The target is 50S ribosomal protein L7 from Lactobacillus.

Target sequence: MHNRKKIINFLGLIQRAGKIVSGTDLVVSSIKTGKVKLVIIASDLSKATRQEIEALAQKKGLPIIDEFSELEISQAIGKTRKVLAVSDLGFSKAIQKKLNEGV

Starting nanobody (VHH), numbered sequentially along the chain: QVKLQESGGGLVQPGESLTLSCAVSVRNGLIDTMGWYRQAPGKQREMVASISDGGSTKYLDSVKGRFTVSRDNTKNTVKLQMNSLKPEDTAIYYCNAKIYINSEEIDYWGQGTQVTVSS

Predicted starting complex, target first:
Amino acid sequence: MHNRKKIINFLGLIQRAGKIVSGTDLVVSSIKTGKVKLVIIASDLSKATRQEIEALAQKKGLPIIDEFSELEISQAIGKTRKVLAVSDLGFSKAIQKKLNEGV
Amino acid sequence: QVKLQESGGGLVQPGESLTLSCAVSVRNGLIDTMGWYRQAPGKQREMVASISDGGSTKYLDSVKGRFTVSRDNTKNTVKLQMNSLKPEDTAIYYCNAKIYINSEEIDYWGQGTQVTVSS
Repeated sequence: MHNRKKIINFLGLIQRAGKIVSGTDLVVSSIKTGKVKLVIIASDLSKATRQEIEALAQKKGLPIIDEFSELEISQAIGKTRKVLAVSDLGFSKAIQKKLNEGV
Repeated sequence: QVKLQESGGGLVQPGESLTLSCAVSVRNGLIDTMGWYRQAPGKQREMVASISDGGSTKYLDSVKGRFTVSRDNTKNTVKLQMNSLKPEDTAIYYCNAKIYINSEEIDYWGQGTQVTVSS
């Protein structure tokens, strides 16, 4: 719980810094062009869309975070979204560090 | 698991060129710096060239102007263009990648590719 709020707030910061790509189609194209460092998919995303994103991210070796619901993701960035990507290496490392601290 | 696969080494004459390539395969990792090191017989491994995720480069002084490092983040590859090769460039060249996995940043190495410059 403590780390969930911190990560959600941090996503809001990353969004304001202009380092979030959001929406399924835009995230897919951004993965293909090599701009994406980290993928975030809603825990309640449909199986078909999840499988598509996971396959693409795995082909590129990108990390995926799937612990947050669509509602949590949407609240974090202020838009209704099921799929996000982080385009900045430093922010991506920081997210993963925060997740591992909560384990 | 992480795999680094080099290619492009060989035997050339002084003044000739070679291009080394390295493909990095990783699962759930953040690739930071990529680069090339070399080791001649009886010597310590030394950094030849490195390139950050954002494209910032560093070079060993003796190769500046002759060698160019580049990377392709869509393919997770790093290349070393080696021009005006000299006998003192003879070494095993190792691909290196600094990768962040499980909250740790670790250097990973390829198996090496031989570059031999002879008269």

All structures and effects described here come from computation, not from experiment.

## Round 1: Y100F

The Y100F variant is predicted to bind the target more tightly than the starting design. Tyr100, in the binder's CDR3, rests against Lys93 of a target helix. Phe100 keeps this contact and also reaches the target's Lys97, a turn further along. Losing the hydroxyl may let the ring settle better against the hydrocarbon stems of these lysines. The variant becomes the template, the best design so far, on which further substitutions are made.

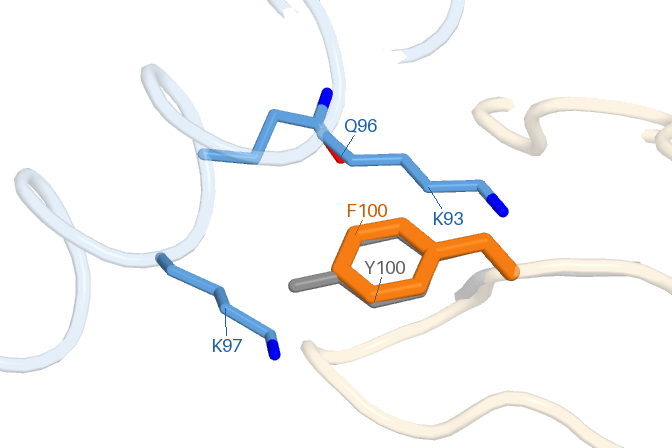
Y100F beside target Lys93, Gln96 and Lys97, with the old side chain in gray, the new one in orange and the target's residues in blue. In every panel, a dashed line is a polar contact in that particular model; a bond that most other predictions lack is treated as absent in the text.

## Round 2: I31T and N102R

If the template is given I31T and N102R, it is expected to bind less strongly. Before and after, binder position 31 in CDR1 only grazes the target's Leu89, and position 102 in CDR3 only grazes its Asn100. The losses lie in the binder's framework, where Thr74 leaves target Thr33 and Asn76 gives up its hydrogen bond to the backbone of target Lys60. Neither substitution can be singled out, and both are dropped.

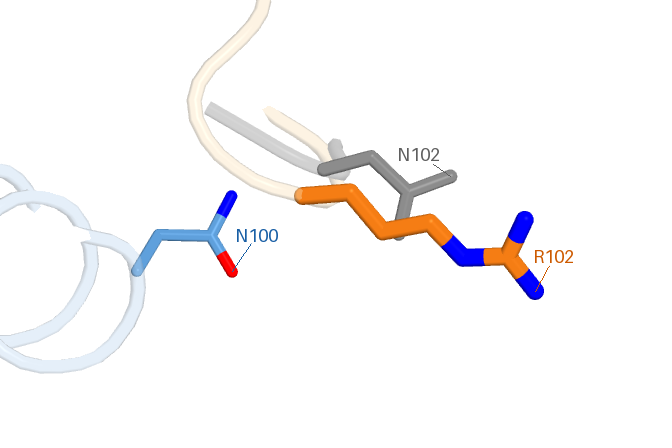
N102R near target Asn100.

## Round 3: N28G and N102Y

Of the template and the variant with N28G and N102Y, the better predicted binder is the template. In CDR1, Asn28 skims the target loop from Gly61 to Ile64, whereas Gly28 forms a backbone hydrogen bond with Gly61. Tyr102 has no lasting contact, although the binder's Ser103 now leans on target Asn100. These apparent gains do not explain the decline, and the template is kept.

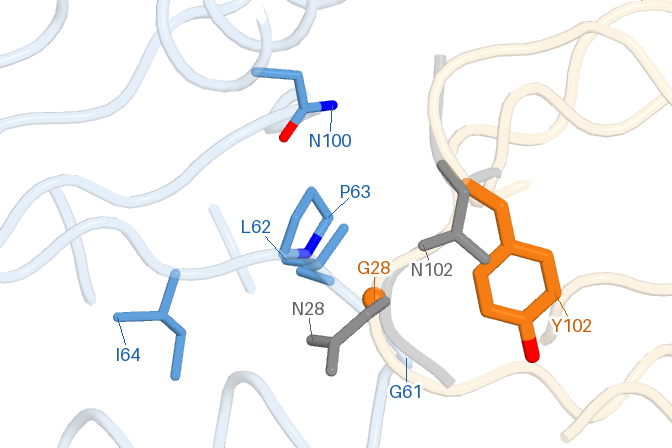
N28G and N102Y, with target residues Gly61 to Ile64 and Asn100.

## Round 4: N102S

If N102S is made, predicted binding is comparable. Ser102 forms a backbone hydrogen bond to the target's Asn100, which Asn102 only brushed, but the binder's Ser103 loses its own hydrogen bond to that residue. One bond seems simply to replace the other, and the template retains Asn102.

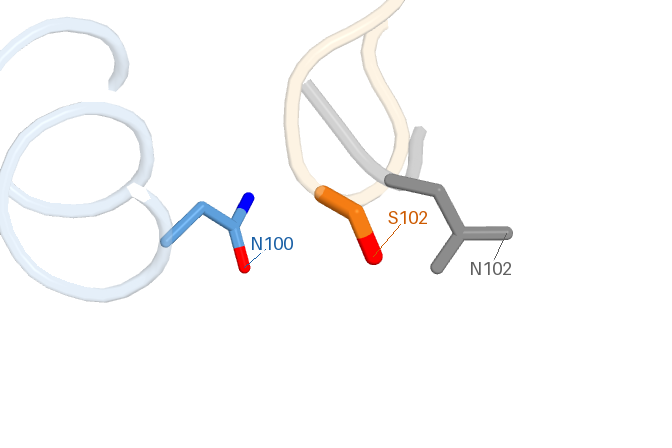
N102S next to target Asn100.

## Round 5: F100L

Relative to the template, the F100L variant is predicted to bind worse. Leu100 still lies against the target's Lys93 but no longer reaches Lys97. The binder's Ser103 gains contact with target Asn100, while its Thr74 loses contact with target Thr33. Hydrophobicity alone appears insufficient at position 100, since the shorter, branched leucine fails to span both lysines. Phe100 stays.

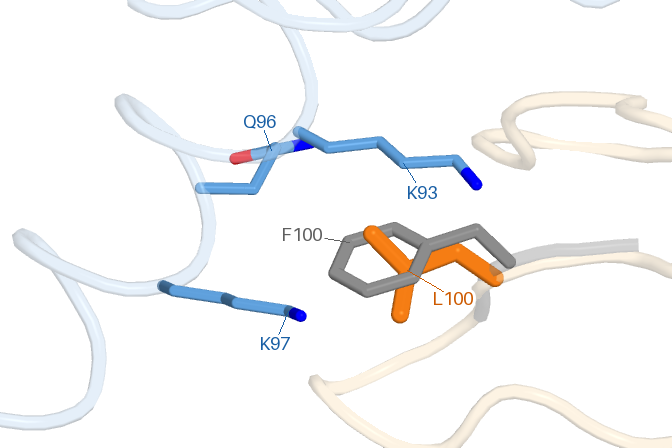
F100L with target Lys93, Gln96 and Lys97.

## Round 6: L30Y

The L30Y variant is predicted to bind far less tightly than the template. Leu30 of CDR1 sits where several parts of the target meet: Lys37 on a strand, Pro63 in a loop, and Leu89, Ser92 and Lys93 on a helix. With Tyr30 the binder cannot be placed reliably on the target. The likely reason is that a large ring with a polar tip does not fit a site suited to a compact aliphatic group. The substitution is discarded.

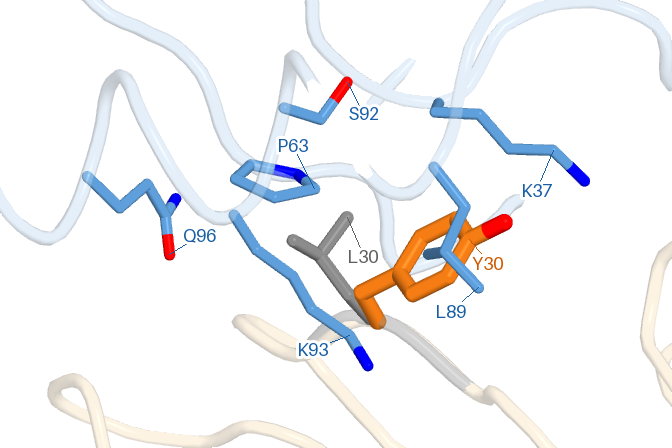
L30Y laid onto the template's pose, among target Lys37, Pro63, Leu89, Ser92 and Lys93.

## Round 7: G29A

With G29A, the binder is expected to hold the target more strongly. Gly29 of CDR1 makes only glancing contact with the target's Gly61 and Pro63, while Ala29 forms a backbone-to-backbone hydrogen bond with Gly61. The binder's Val26 also comes to rest on Gly61, and its Phe100 on target Gln96. Because alanine restricts the backbone more than glycine does, it may hold CDR1 in a shape that pairs with the target loop. This variant is the new template.

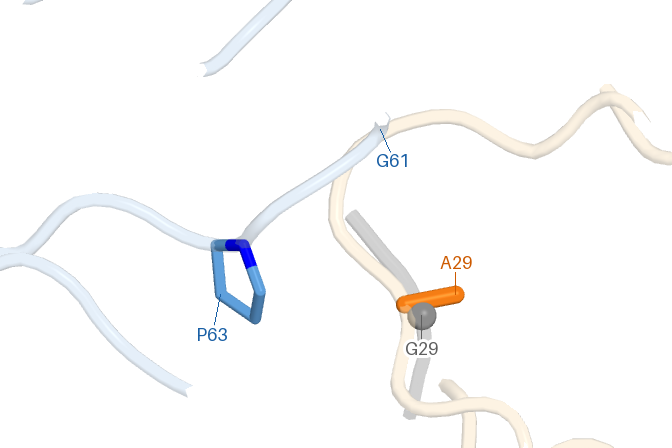
G29A beside target Gly61 and Pro63.

## Round 8: F100M and S103A

Between the template and the variant with F100M and S103A, the prediction favors the variant. Met100 keeps the contacts with target Lys93 and Lys97 but not with Gln96. Ala103 exchanges the serine's hydrogen bond to target Asn100 for close contact with both Lys97 and Asn100. In CDR1, the binder's Asp32 now also presses against Lys93, while Asn28 loses contact with target Pro63.

A long, flexible methionine and a small methyl group plausibly make a good nonpolar cover for this face of the helix. The credit cannot be divided between them, and both enter the template.

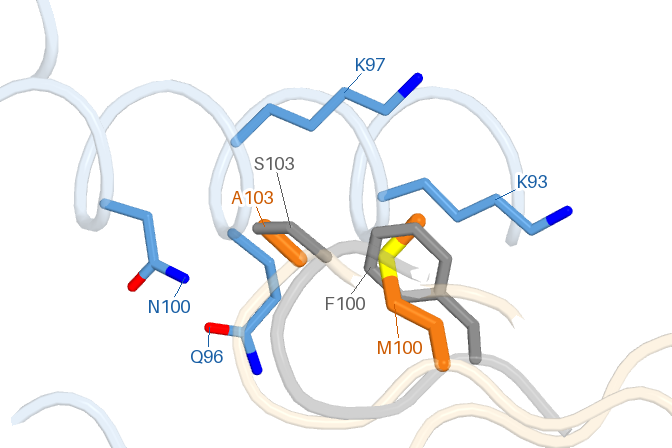
F100M and S103A with target Lys93, Gln96, Lys97 and Asn100.

## Round 9: A103Y and E105G

If A103Y and E105G are made, binding is expected to be far poorer. The binder's Glu105, in CDR3, forms a salt bridge with target Lys93, whereas Gly105 has no stable partner. The binder also docks differently. Tyr103 abandons the target's Lys97 and Asn100 for its Gly34, Val36, Lys60 and Leu62, and hydrogen-bonds to the target backbone at Ile31, Val36 and Lys60. These new contacts evidently do not compensate for the original arrangement. The added bulk, the lost charge or both may be responsible, and neither change is kept.

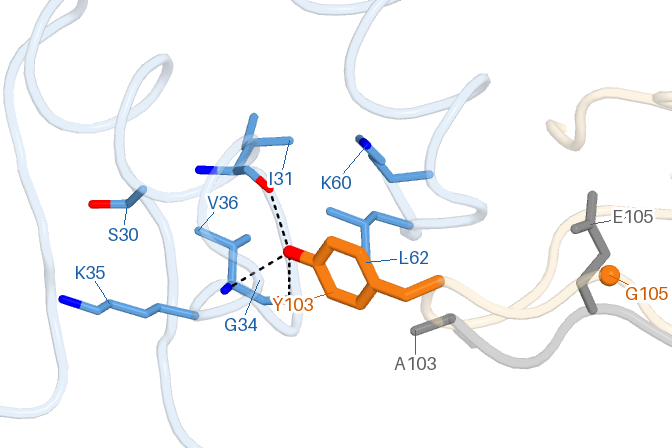
A103Y and E105G, with the old binder laid onto the new pose near target Ile31, Gly34, Val36, Lys60 and Leu62.

## Round 10: D53R and N102Y

Relative to the template, the variant with D53R and N102Y is predicted to bind much worse. Asp53 of CDR2 forms a salt bridge with the target's Lys37 and lies against its Leu89, while the binder's Asn102 is peripheral. The variant yields no dependable model of the complex. A positive arginine facing Lys37 is a plausible cause, although this pair does not isolate it. The template is unchanged.

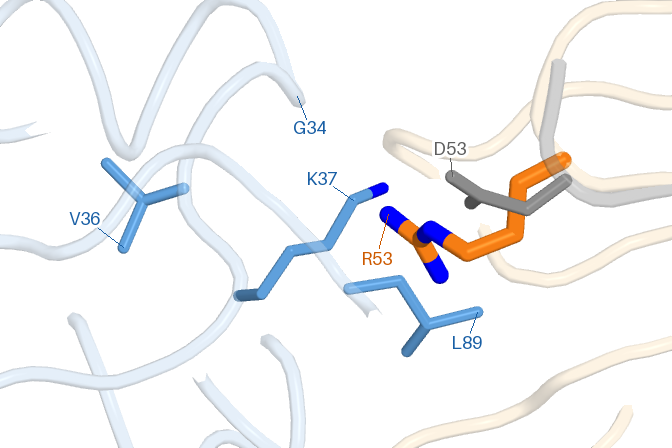
D53R laid onto the template's pose, near target Gly34, Val36, Lys37 and Leu89.

## Round 11: L30I and E105D

The variant with L30I and E105D is predicted to bind about as tightly as the template. Ile30 keeps the leucine's contacts with target Pro63, Ser92 and Lys93 but not with Lys37 or Leu89. Asp105 preserves the salt bridge to Lys93. Each substitution conserves the chemical character of its position, which may be why the pair is tolerated. With no clear gain, it is not adopted.

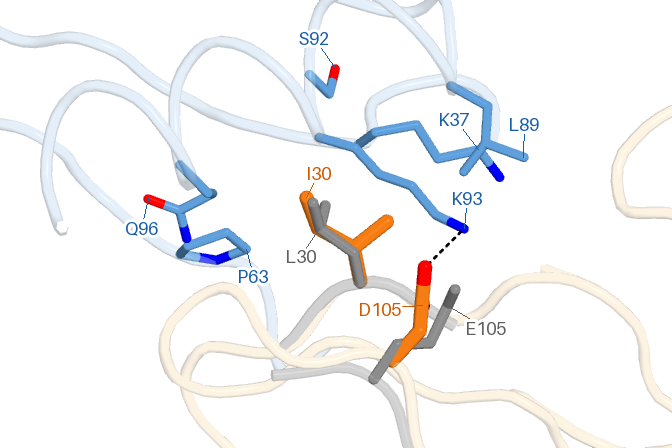
L30I and E105D with target Lys37, Pro63, Leu89, Ser92 and Lys93.

## Round 12: L30I

Given L30I alone, the binder is expected to bind about as strongly. Ile30 again contacts the target's Pro63, Ser92 and Lys93 while missing Lys37 and Leu89. The binder's Asp53 slips off Leu89, and its Glu105 comes to lie against Lys93. The site thus seems to accept different branching in an aliphatic side chain of the same size, in contrast to its response to tyrosine. Leu30 remains in the template.

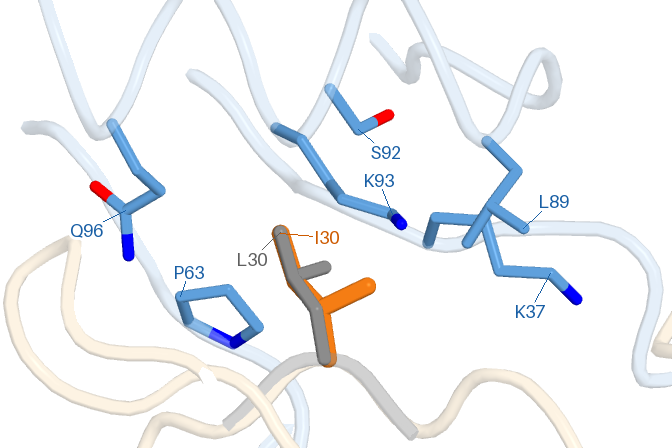
L30I among target Lys37, Pro63, Leu89, Ser92 and Lys93.

## Round 13: I31M and D53R

Of the template and the variant with I31M and D53R, the template is by far the better predicted binder. The variant adopts another pose, in which Met31 lacks even the faint contact that the binder's Ile31 had with target Leu89. Arg53 forms a salt bridge with the target's Glu67, in place of the aspartate's bridge to Lys37. Both designs carrying D53R fare badly, which suggests that a positive charge is incompatible with the original site, though each carries a second substitution. The pair is set aside.

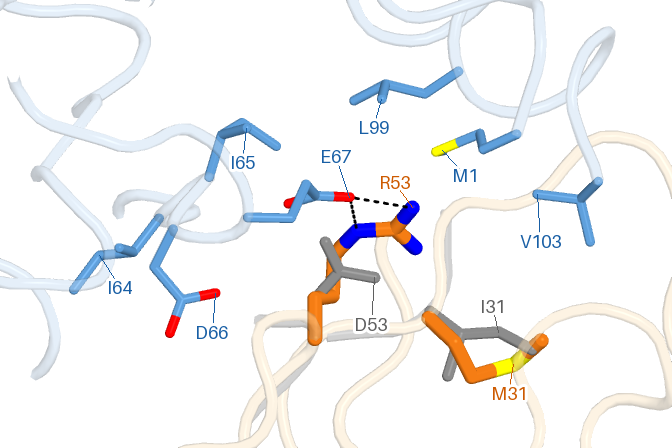
D53R and I31M, with the old binder laid onto the new pose near target Ile64, Ile65, Asp66 and Glu67.

## Round 14: N102K and E105Y

If N102K and E105Y are made, predicted binding is much poorer. The template's Asn102 lies lightly on target Asn100 and its Glu105 pairs with target Lys93, but the variant finds no trustworthy position on the target. Removing an acid and adding a base makes CDR3 more positive, which probably suits a lysine-rich helix poorly. The two effects cannot be separated, and the template stands.

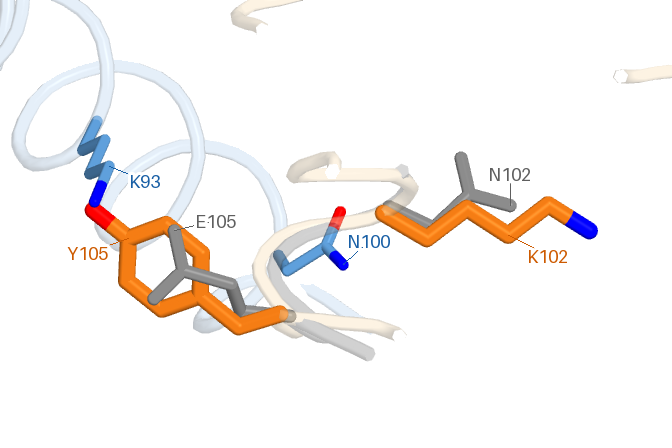
N102K and E105Y laid onto the template's pose, with target Lys93 and Asn100.

## Round 15: E105D

Relative to the template, the E105D variant is expected to bind about the same. Aspartate is a methylene group shorter than glutamate, yet it still forms the salt bridge with the target's flexible Lys93. Together with the poor predictions for the variants containing Gly105 or Tyr105, this suggests that charge matters more than length here. Glu105 is retained.

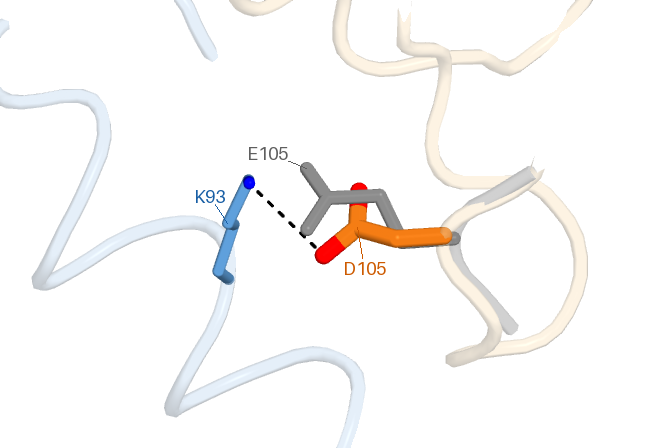
E105D beside target Lys93.

## Round 16: D53E

The D53E variant is predicted to bind far less tightly than the template. Glutamate keeps the charge with which Asp53 engages target Lys37, yet no convincing complex emerges. Since the aspartate also fits against target Leu89, there may be no room for a longer side chain. The exchange of acids that is tolerated at binder position 105 is not tolerated here, and Asp53 stays.

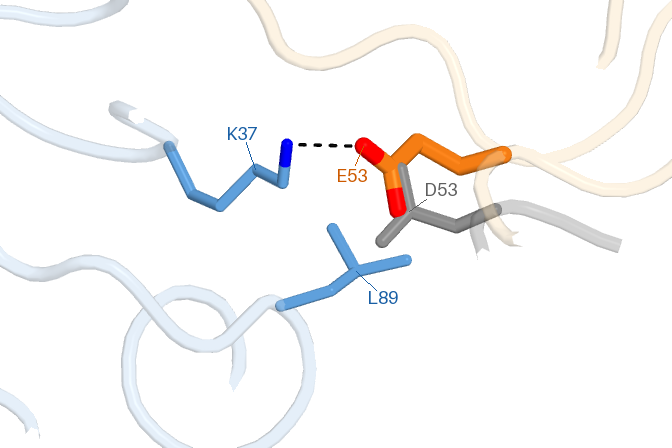
D53E with target Lys37 and Leu89.

## Round 17: L30D

If the template is given L30D, it is expected to bind far less strongly. The contacts of Leu30 give way to a complex that cannot be modelled with assurance. Although the target's Lys37 and Lys93 border the site, a carboxylate here would also lie against its Pro63 and Leu89, probably shedding water with too little in return. Nearby lysines are not enough to make a position suitable for an acid. The substitution is dropped.

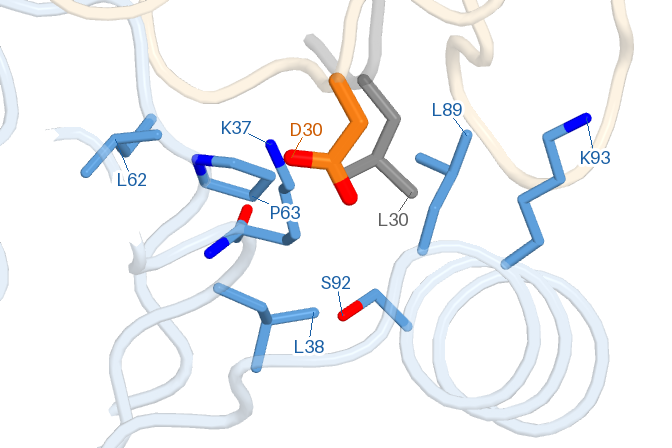
L30D laid onto the template's pose, among target Lys37, Pro63, Leu89, Ser92 and Lys93.

## Round 18: M100E and N102F

Between the template and the variant with M100E and N102F, the prediction strongly favors the template. Met100 lies across the target's Lys93 and Lys97, and Asn102 just reaches its Asn100, whereas the variant has no well-defined binding mode. Glutamate might complement the lysines' charges, but it may cover their hydrocarbon stems poorly. Phe102 could also contribute to the loss, and neither substitution is carried forward.

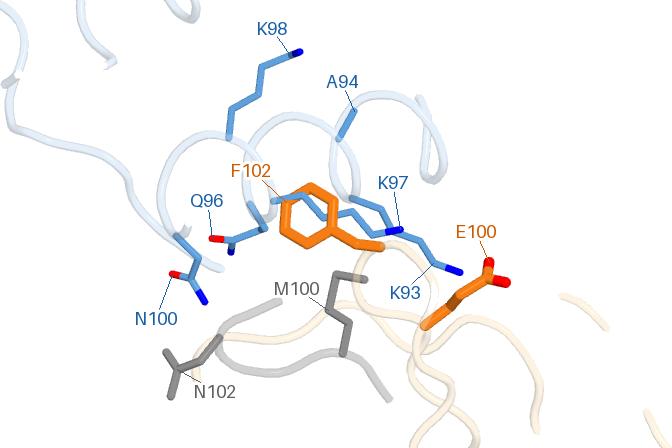
M100E and N102F laid onto the template's pose, with target Lys93, Gln96, Lys97 and Asn100.

## What the target favors

The best design overall is the template from round 8, which differs from the start by G29A, Y100M and S103A. It is predicted to bind far better than the starting nanobody, and its interface is modelled with confidence.

Final sequence: QVKLQESGGGLVQPGESLTLSCAVSVRNALIDTMGWYRQAPGKQREMVASISDGGSTKYLDSVKGRFTVSRDNTKNTVKLQMNSLKPEDTAIYYCNAKIMINAEEIDYWGQGTQVTVSS

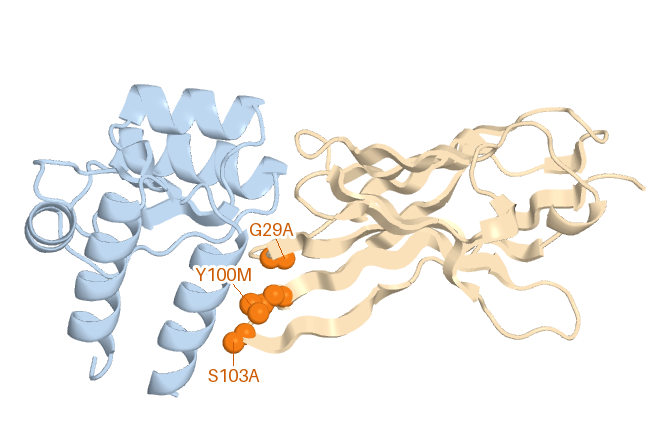
The final complex, with the target in pale blue, the binder in pale orange and the side chains that differ from the start as orange spheres.

In CDR1, the predictions favor leucine or isoleucine at position 30, set against the target's Pro63, Ser92 and Lys93. They prefer alanine to glycine at 29, where the backbone, like that of Asn28, hydrogen-bonds to target Gly61. In CDR3 they favor a nonpolar residue at 100 that spans the target's Lys93 and Lys97, either phenylalanine or methionine accompanied by Ala103.

Acids are favored where they form salt bridges: specifically aspartate at binder position 53 for target Lys37, and either acid at 105 for target Lys93. The binder's Asp32 also pairs with Lys93, and its framework residues Thr74 and Asn76 hydrogen-bond to target Lys60, although none of these is varied.

The predictions argue against tyrosine or aspartate at binder position 30, glutamate at 53 and leucine at 100. With less certainty, because the changes come in pairs, they also disfavor arginine at 53, glutamate at 100, tyrosine at 103, loss of the acid at 105, and large or basic residues at 102.